Substitutions in a nanobody designed against a DUF6922 protein

Our target is a DUF6922 domain-containing protein from Bacteroidota, and the sequence here may be just one domain of it.

Target: MFWDQRYNEMDWVSGYRSIIARVIERGNADDWQEMLRFYGQSKIINALLHEIKYLPDFAIEDACNYFNLRKEDLLCYTRKQSRREHWI

Starting nanobody: QVQLQESGGGLVQAGGSLRLSCAASGSTFLISHMGWYRQAPGKEREQVAGIFVDGLTNYADSVKGRFTISRDNDTVYLQMNSLKPEDTAVYYCAARLFIPGGGGRSYDYWGQGTQVTVSS

Here is the predicted structure of the unmutated complex.
Amino acid sequence: MFWDQRYNEMDWVSGYRSIIARVIERGNADDWQEMLRFYGQSKIINALLHEIKYLPDFAIEDACNYFNLRKEDLLCYTRKQSRREHWI
Amino acid sequence: QVQLQESGGGLVQAGGSLRLSCAASGSTFLISHMGWYRQAPGKEREQVAGIFVDGLTNYADSVKGRFTISRDNDTVYLQMNSLKPEDTAVYYCAARLFIPGGGGRSYDYWGQGTQVTVSS
């Protein structure tokens, strides 16, 4: 499990946006539990709302389901809708 | 498999207080919502209180101001104050499991129930 990579603890602090996105997209339940333990709910929610620029549609649904969020409040979702409306 | 273990039920006089606890245990689970339901003899089971991971709570009108739900990870609590005989029921803990990658699918688990009896 990539949570056991203690040597990379500094990357976990500075690279949290990428790690959170990767866990939400590809993580199993153990990965989700470790993400929640390490970062805490508030930091993860803030990253989803304001910082994470891309998640695939299924991962958006999962994040919103677990954290009780509306997808229209997520940066990655509103960026997708804005780009589609611009092109069409 | 997830197990829900309730505790804290019992007999109390009207006006008294009880605190229910429910701990979820098992392997490899995430819980998105926890709550308390109750069922009095001859009545349908009703929601008492619920709490999401973000701390958002809801309450049945009949318990607002008297009951407080709280959550610490996978343990949920129900502080019951100013108890009335009408609160007499079996109280059930419930948890909604989140499935990563499930696209919104979840499973609901129920505890065995704990009896709360409020005497006049």
């Amino acid at each position: 499990m990539f949570w056991d990579q203690r040597y990379n603890e500094m990357d976990w602090v500075s690279g949290y946006r990428s790690i959170i996105a990767r866990v939400i997209e590809r993580g199993n339940a153990d990965d989700w539990q470790e993400m929640l333990r390490f970062y805490g709910q508030s930091k993860i929610i803030n990253a989803l709302l304001h910082e994470i620029k891309y998640l695939p549609d299924f991962a958006i649904e999962d994040a919103c389901n677990y954290f009780n969020l509306r997808k229209e409040d997520l940066l990655c979702y509103t960026r997708k809708q804005s780009r589609r409306e611009h092109w069409i | 498999q997830v197990q829900l273990q309730e505790s804290g039920g019992g007999l109390v006089q009207a006006g008294g207080s009880l605190r229910l606890s429910c701990a979820a245990s098992g392997s490899t689970f995430l819980i998105s919502h926890m709550g308390w339901y109750r069922q009095a003899p001859g009545k349908e089971r009703e929601q008492v209180a619920g709490i999401f991971v973000d701390g958002l709570t809801n309450y049945a009108d009949s318990v607002k101001g008297r009951f407080t739900i709280s959550r610490d990870n996978d343990t949920v609590y129900l502080q019951m104050n100013s108890l009335k005989p009408e609160d007499t029921a079996v109280y059930y803990c419930a948890a909604r499991l989140f499935i990563p990658g499930g696209g919104g699918r979840s499973y609901d688990y129920w505890g065995q129930g704990t009896q709360v009896t409020v005497s006049s």

The site is mostly helical, comprising the target's Ala29, Asp30, Trp32, Gln33, Leu36, Gln41, Asp62, Asn65, Tyr66 and Phe67, with Gly27, Asn28 and Asn68 in loops. Numbering runs sequentially along each chain, without an antibody scheme. Every structure and binding outcome here is computed, and none has been measured.

All substitutions are in the nanobody. Each mutant is made from and compared with the reference, the best design so far.

We begin with Leu56Val in CDR2 and Ser106Thr in CDR3, and predicted affinity rises. Position 56 grazes the target's Asn68 both before and after, while Thr106 brushes the target's Asn65, where serine had no steady contact. The binder's Gly103 loses a backbone hydrogen bond to the target's Asp62. These contacts do not explain the gain, and neither substitution can be credited alone. Both go into the reference.

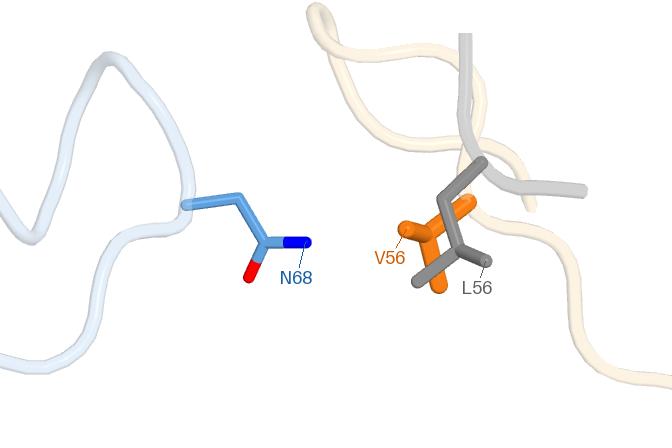
Leu56Val beside Asn68, with the old side chain gray, the new one orange and target residues blue. Here and below, any dashes link polar atoms that lie close in one sampled model; the text goes by what most predictions agree on, which may be fewer bonds.

Phe29His, in CDR1, is disfavored by the calculation. Phenylalanine bonds to the target's Gln33 through its backbone, which histidine could also do, yet the mutant cannot be placed reliably. A more polar side chain may support the loop less well.

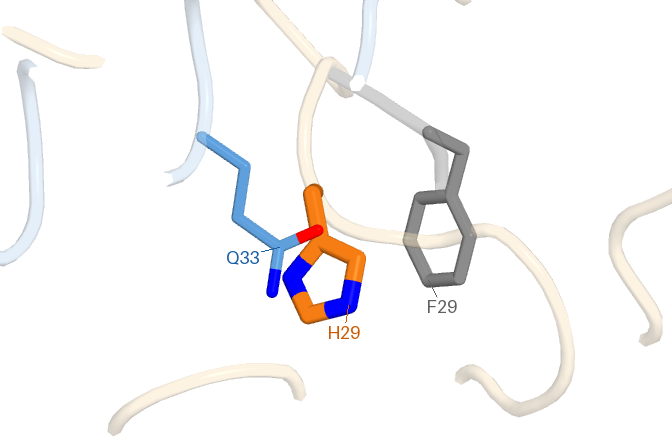
Phe29His and the target's Gln33.

Phe52Leu with Val53Ala, both in CDR2, is predicted to be severely damaging. In the reference, Phe52 rests against the target's Asn68, while Val53 meets the target's Tyr66 and Phe67 and makes a backbone hydrogen bond to its Gln41. No dependable binding mode emerges for the mutant. Shrinking both side chains plausibly removes too much packing.

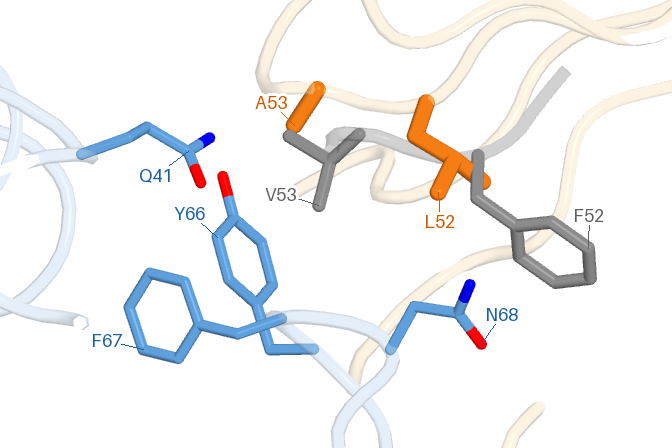
Phe52Leu and Val53Ala with the target's Gln41, Tyr66, Phe67 and Asn68.

Combining Ser32Arg in CDR1 with Phe98Ile in CDR3 gives a far poorer predicted binder. The binder's small Ser32 lies against the target's Tyr66, and Phe98 spans the target's Trp32, Asp62, Asn65 and Tyr66. The mutant's placement is uncertain. Arginine might crowd the tyrosine, or isoleucine might fail to cover what the flat ring covered.

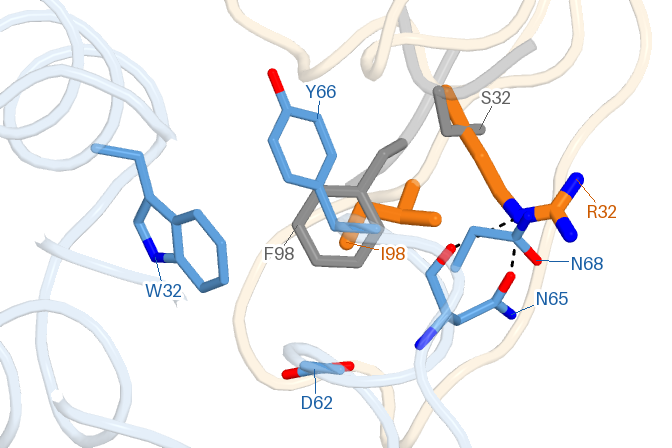
Ser32Arg and Phe98Ile with the target's Trp32, Asp62, Asn65, Tyr66 and Asn68.

With Leu30Ile, in CDR1, predicted affinity falls sharply. Leucine nestles against the target's Ala29, Trp32 and Tyr66, whereas the isoleucine mutant finds no convincing arrangement. The two residues are isomers, so shape is the likely issue: isoleucine branches right next to the backbone, and leucine one carbon farther out.

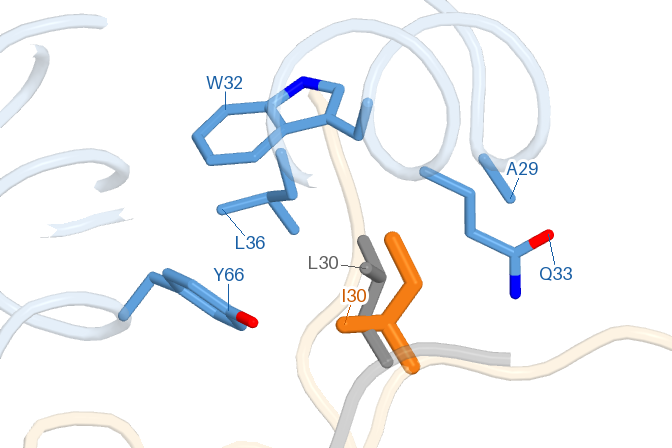
Leu30Ile among the target's Ala29, Trp32, Gln33, Leu36 and Tyr66.

Leu30Val also scores far below the reference. Leucine's fit against the same target patch again gives way to an uncertain complex. Valine branches early like isoleucine and is shorter, reinforcing the inference that being hydrophobic is not enough here.

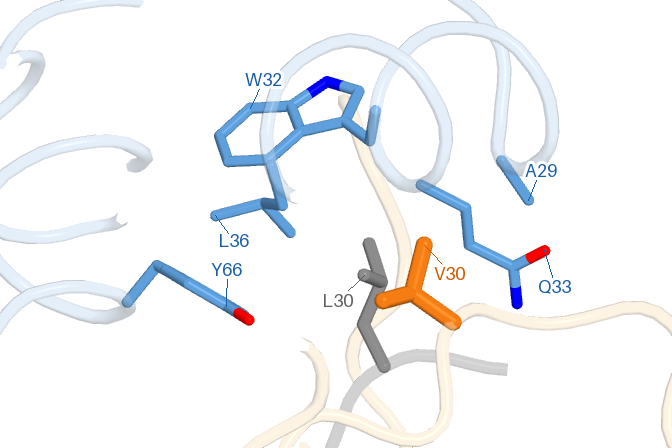
Leu30Val among the target's Ala29, Trp32, Gln33, Leu36 and Tyr66.

Thr28His, in CDR1, is predicted to be tolerated, with no clear gain. Histidine keeps threonine's contact with the target's Asp30 and adds a hydrogen bond to it, while the binder's Pro100 picks up contact with the target's Ala29. An exposed hydrogen bond may do little more than replace one to water. Threonine stays.

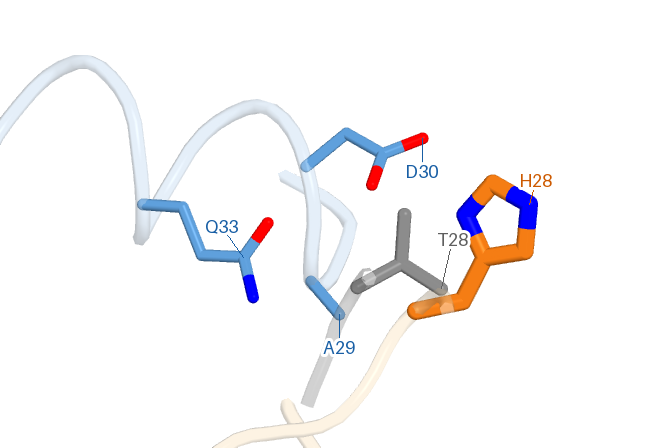
Thr28His near the target's Ala29, Asp30 and Gln33.

The calculation disfavors Phe52Thr paired with Asp54Leu in CDR2. Threonine still touches the target's Asn68, as phenylalanine did. Leucine, however, gives up aspartate's contact and hydrogen bond with that asparagine and lies against the target's Ile45 instead. The new hydrophobic contact apparently cannot make up for the lost bond, the lost ring, or both.

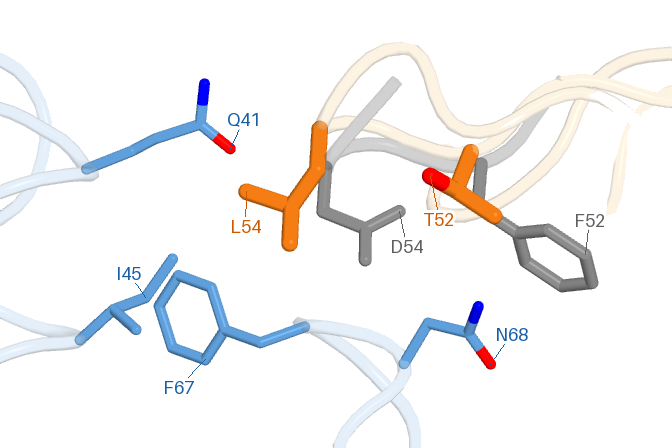
Phe52Thr and Asp54Leu with the target's Gln41, Ile45, Phe67 and Asn68.

Leu30Gly together with Val56Arg is strongly disfavored, and the mutant has no trustworthy docked structure. Glycine removes the side chain that filled the space by the target's Ala29, Trp32 and Tyr66, while arginine puts a charge where valine only skimmed its Asn68. Losing leucine is the likelier cause, given the single substitutions there, though arginine may contribute.

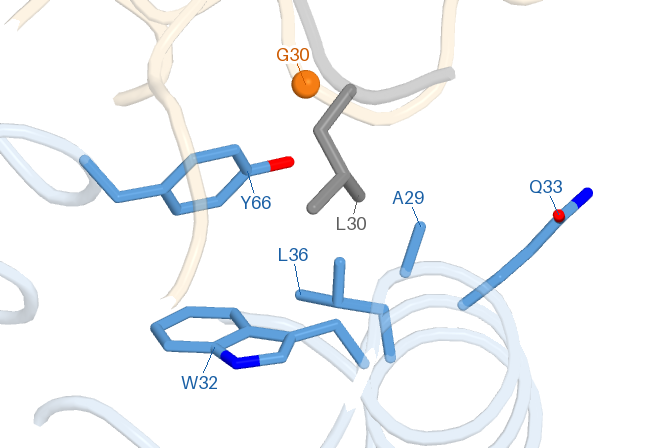
Leu30Gly with the target's Ala29, Trp32, Gln33, Leu36 and Tyr66.

Phe29Leu is predicted to be advantageous. The backbone hydrogen bond to the target's Gln33 persists, and over in CDR3 the binder's Gly103 and Gly104 gain backbone hydrogen bonds to the target's Asp62. Since histidine fared worse than phenylalanine, a compact nonpolar side chain may seat CDR1 best, although the effect appears indirect. This mutant becomes the reference.

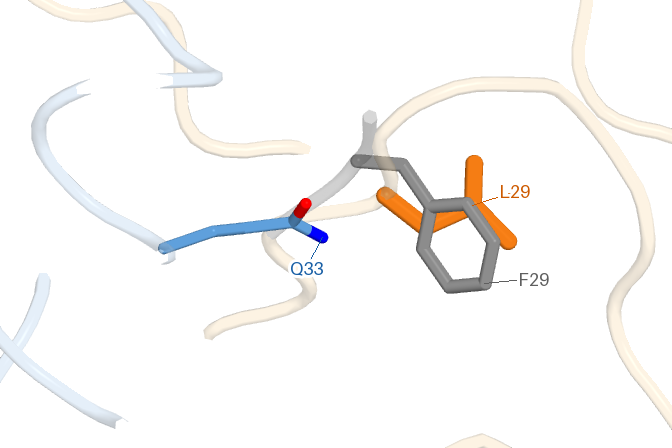
Phe29Leu and the target's Gln33.

Asn58Asp, in CDR2, leaves predicted affinity about level. Neither residue makes a lasting contact with the target, so the added charge presumably has little to act on. Asparagine is kept.

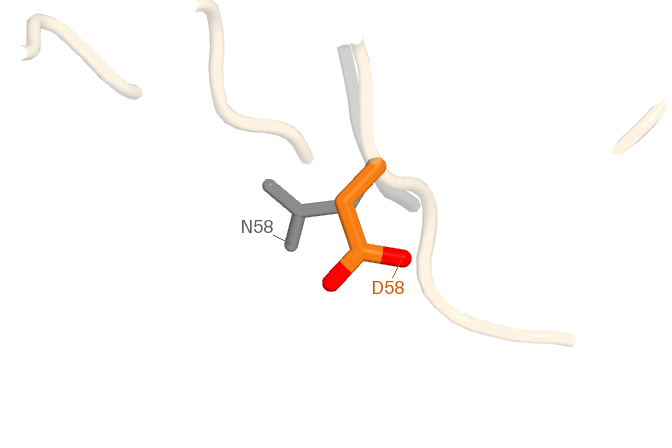
Asn58Asp, with no target residue close enough to be drawn.

For Leu30Glu with Phe98Tyr, predicted affinity drops steeply. The original side chains both lean on the target's Trp32 and Tyr66, and the mutant cannot be docked with confidence. Burying a carboxylate against those rings would probably be costly, and tyrosine's hydroxyl may add to the trouble, but their effects cannot be separated.

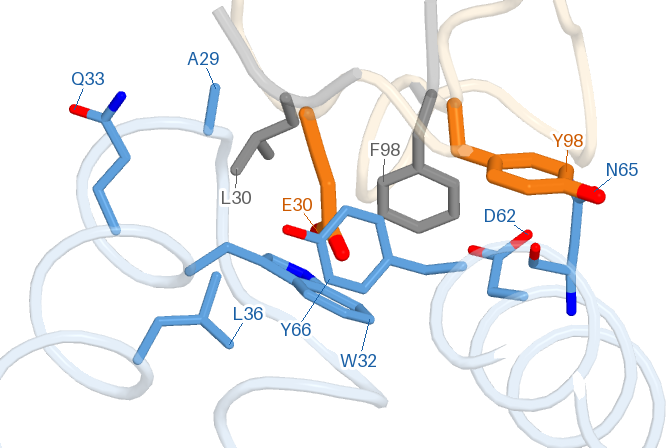
Leu30Glu and Phe98Tyr laid onto the earlier design's pose, with the target's Ala29, Trp32, Gln33, Leu36, Asp62, Asn65 and Tyr66.

Val53Met makes a much poorer predicted binder. Methionine keeps contact with the target's Tyr66 and reaches its Leu36 and Gln41, but the contact with its Phe67 and the backbone hydrogen bond to Gln41 disappear. The longer side chain may push CDR2 out of bonding position.

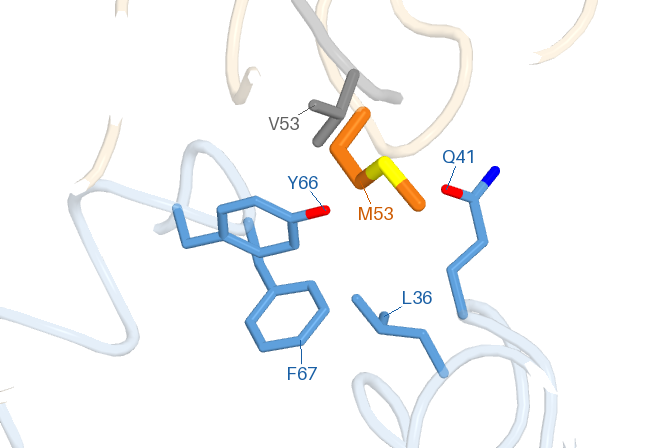
Val53Met with the target's Leu36, Gln41, Tyr66 and Phe67.

Phe52Lys plus Phe98Val scores well below the reference, by a large margin, and its position on the target is unresolved. A flexible, charged chain replaces the ring beside the target's Asn68, and a short branched one replaces the ring against its Trp32, Asp62 and Tyr66. Either loss of aromatic surface could be responsible.

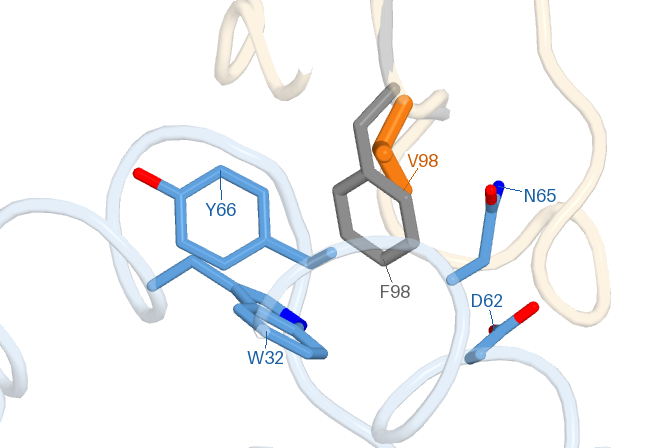
Phe98Val laid onto the earlier design's pose, with the target's Trp32, Asp62, Asn65 and Tyr66.

Ile99Val, in CDR3, is essentially neutral in the calculation. Both residues only just reach the target's Asp62, so the deleted carbon probably contributes little. The reference retains isoleucine.

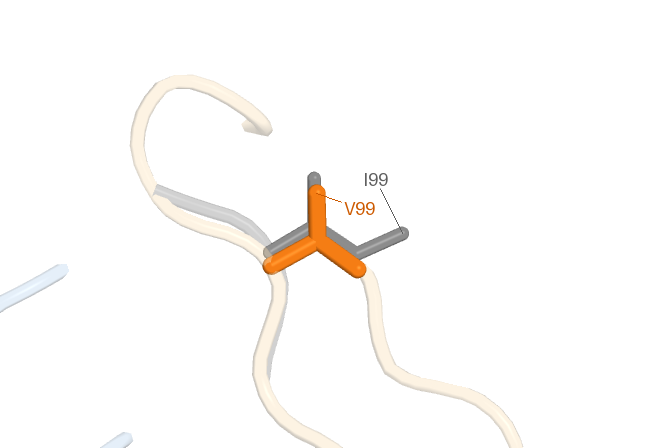
Ile99Val, with no target residue near enough to show.

Thr28Gln with Leu29Tyr is predicted to be highly damaging. In the current reference, Thr28 sits against the target's Ala29, Asp30 and Gln33 and hydrogen bonds to Asp30, whereas glutamine merely grazes Ala29. Tyrosine preserves the backbone bond to the target's Gln33. The lost threonine contacts offer one explanation, and a polar ring at the binder's position 29 offers another.

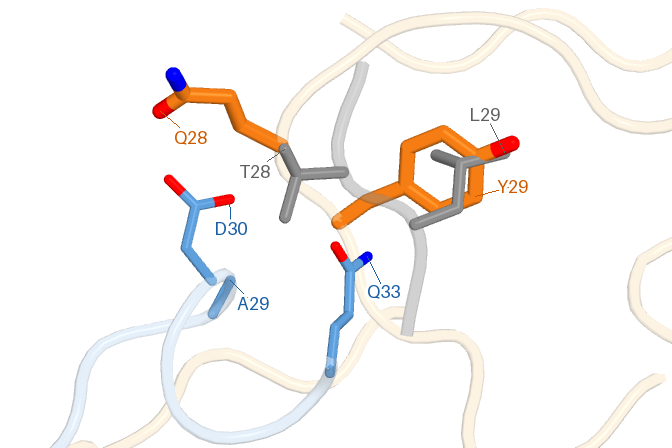
Thr28Gln and Leu29Tyr with the target's Ala29, Asp30 and Gln33.

Gly104Arg, in CDR3, scores far below the reference. Glycine's backbone hydrogen bond to the target's Asp62 is gone, and arginine makes only glancing contact with the target's Glu61 and Asn65. The binder's Thr28 also loses its hold on the target's Ala29 and Asp30. Despite the acidic neighbors, no salt bridge appears, and replacing a flexible glycine may shift the whole nanobody.

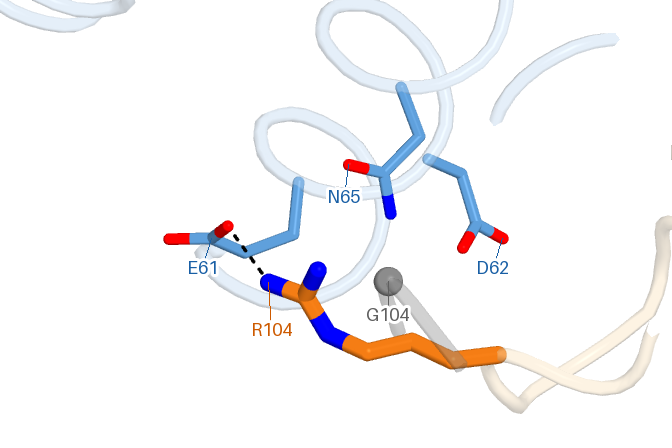
Gly104Arg near the target's Glu61, Asp62 and Asn65.

Asp54Asn is favored by the calculation. Asparagine keeps aspartate's contact and hydrogen bond with the target's Asn68, adds a bond to that residue's backbone, and lies against the target's Phe67. An amide can donate hydrogen bonds as well as accept them and carries no charge to bury, which may explain the gain. The binder's Gly103 and Gly104 lose their bonds to the target's Asp62, so those seem dispensable. The substitution is carried forward.

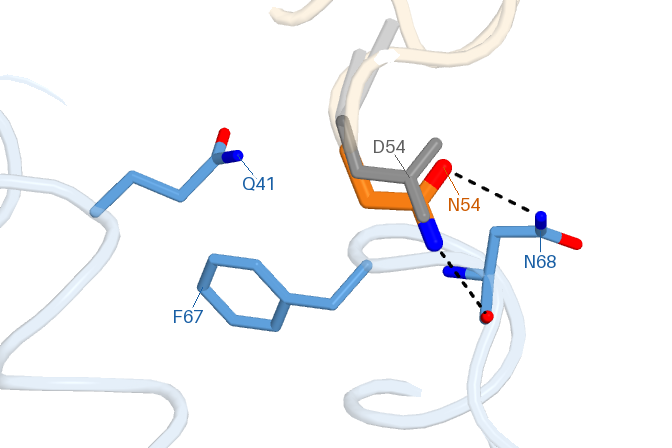
Asp54Asn with the target's Gln41, Phe67 and Asn68.

This mutant is the best overall. Carrying Phe29Leu, Asp54Asn, Leu56Val and Ser106Thr, it is a far better predicted binder than the starting nanobody, and its interface is modelled with confidence.

Final nanobody: QVQLQESGGGLVQAGGSLRLSCAASGSTLLISHMGWYRQAPGKEREQVAGIFVNGVTNYADSVKGRFTISRDNDTVYLQMNSLKPEDTAVYYCAARLFIPGGGGRTYDYWGQGTQVTVSS

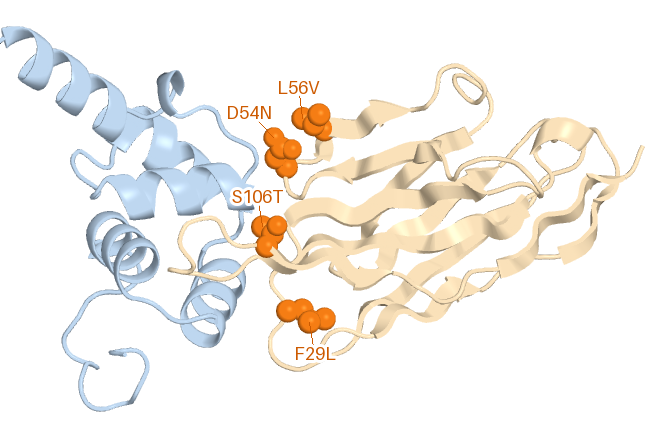
The final complex, with the target pale blue, the binder pale orange and side chains that differ from the start as orange spheres.

So what does this target want? The predictions favor close-fitting nonpolar side chains around its Trp32 and Tyr66, above all the binder's Leu30, where even isoleucine and valine fare badly. The binder's Phe98 and small Ser32 share that patch and, like Phe52 by the target's Asn68, look worth keeping, though each was only changed alongside another residue. In CDR3, Pro100 rests on the target's Asn28, Ala29 and Trp32, and Gly101 bonds to its Asp62, but neither was varied.

Around that core, the predictions favor compact Val53, with its backbone bond to the target's Gln41, and a neutral amide at binder position 54 to pair with the target's Asn68. In CDR1 they favor leucine at 29 and accept threonine or histidine at 28, facing the target's Asp30. The binder's positions 58 and 99 tolerate conservative changes. What they advise against is reshaping Leu30, lengthening Val53, putting a polar ring at binder position 29, or replacing Gly104 with a bulky residue just because an opposite charge lies nearby.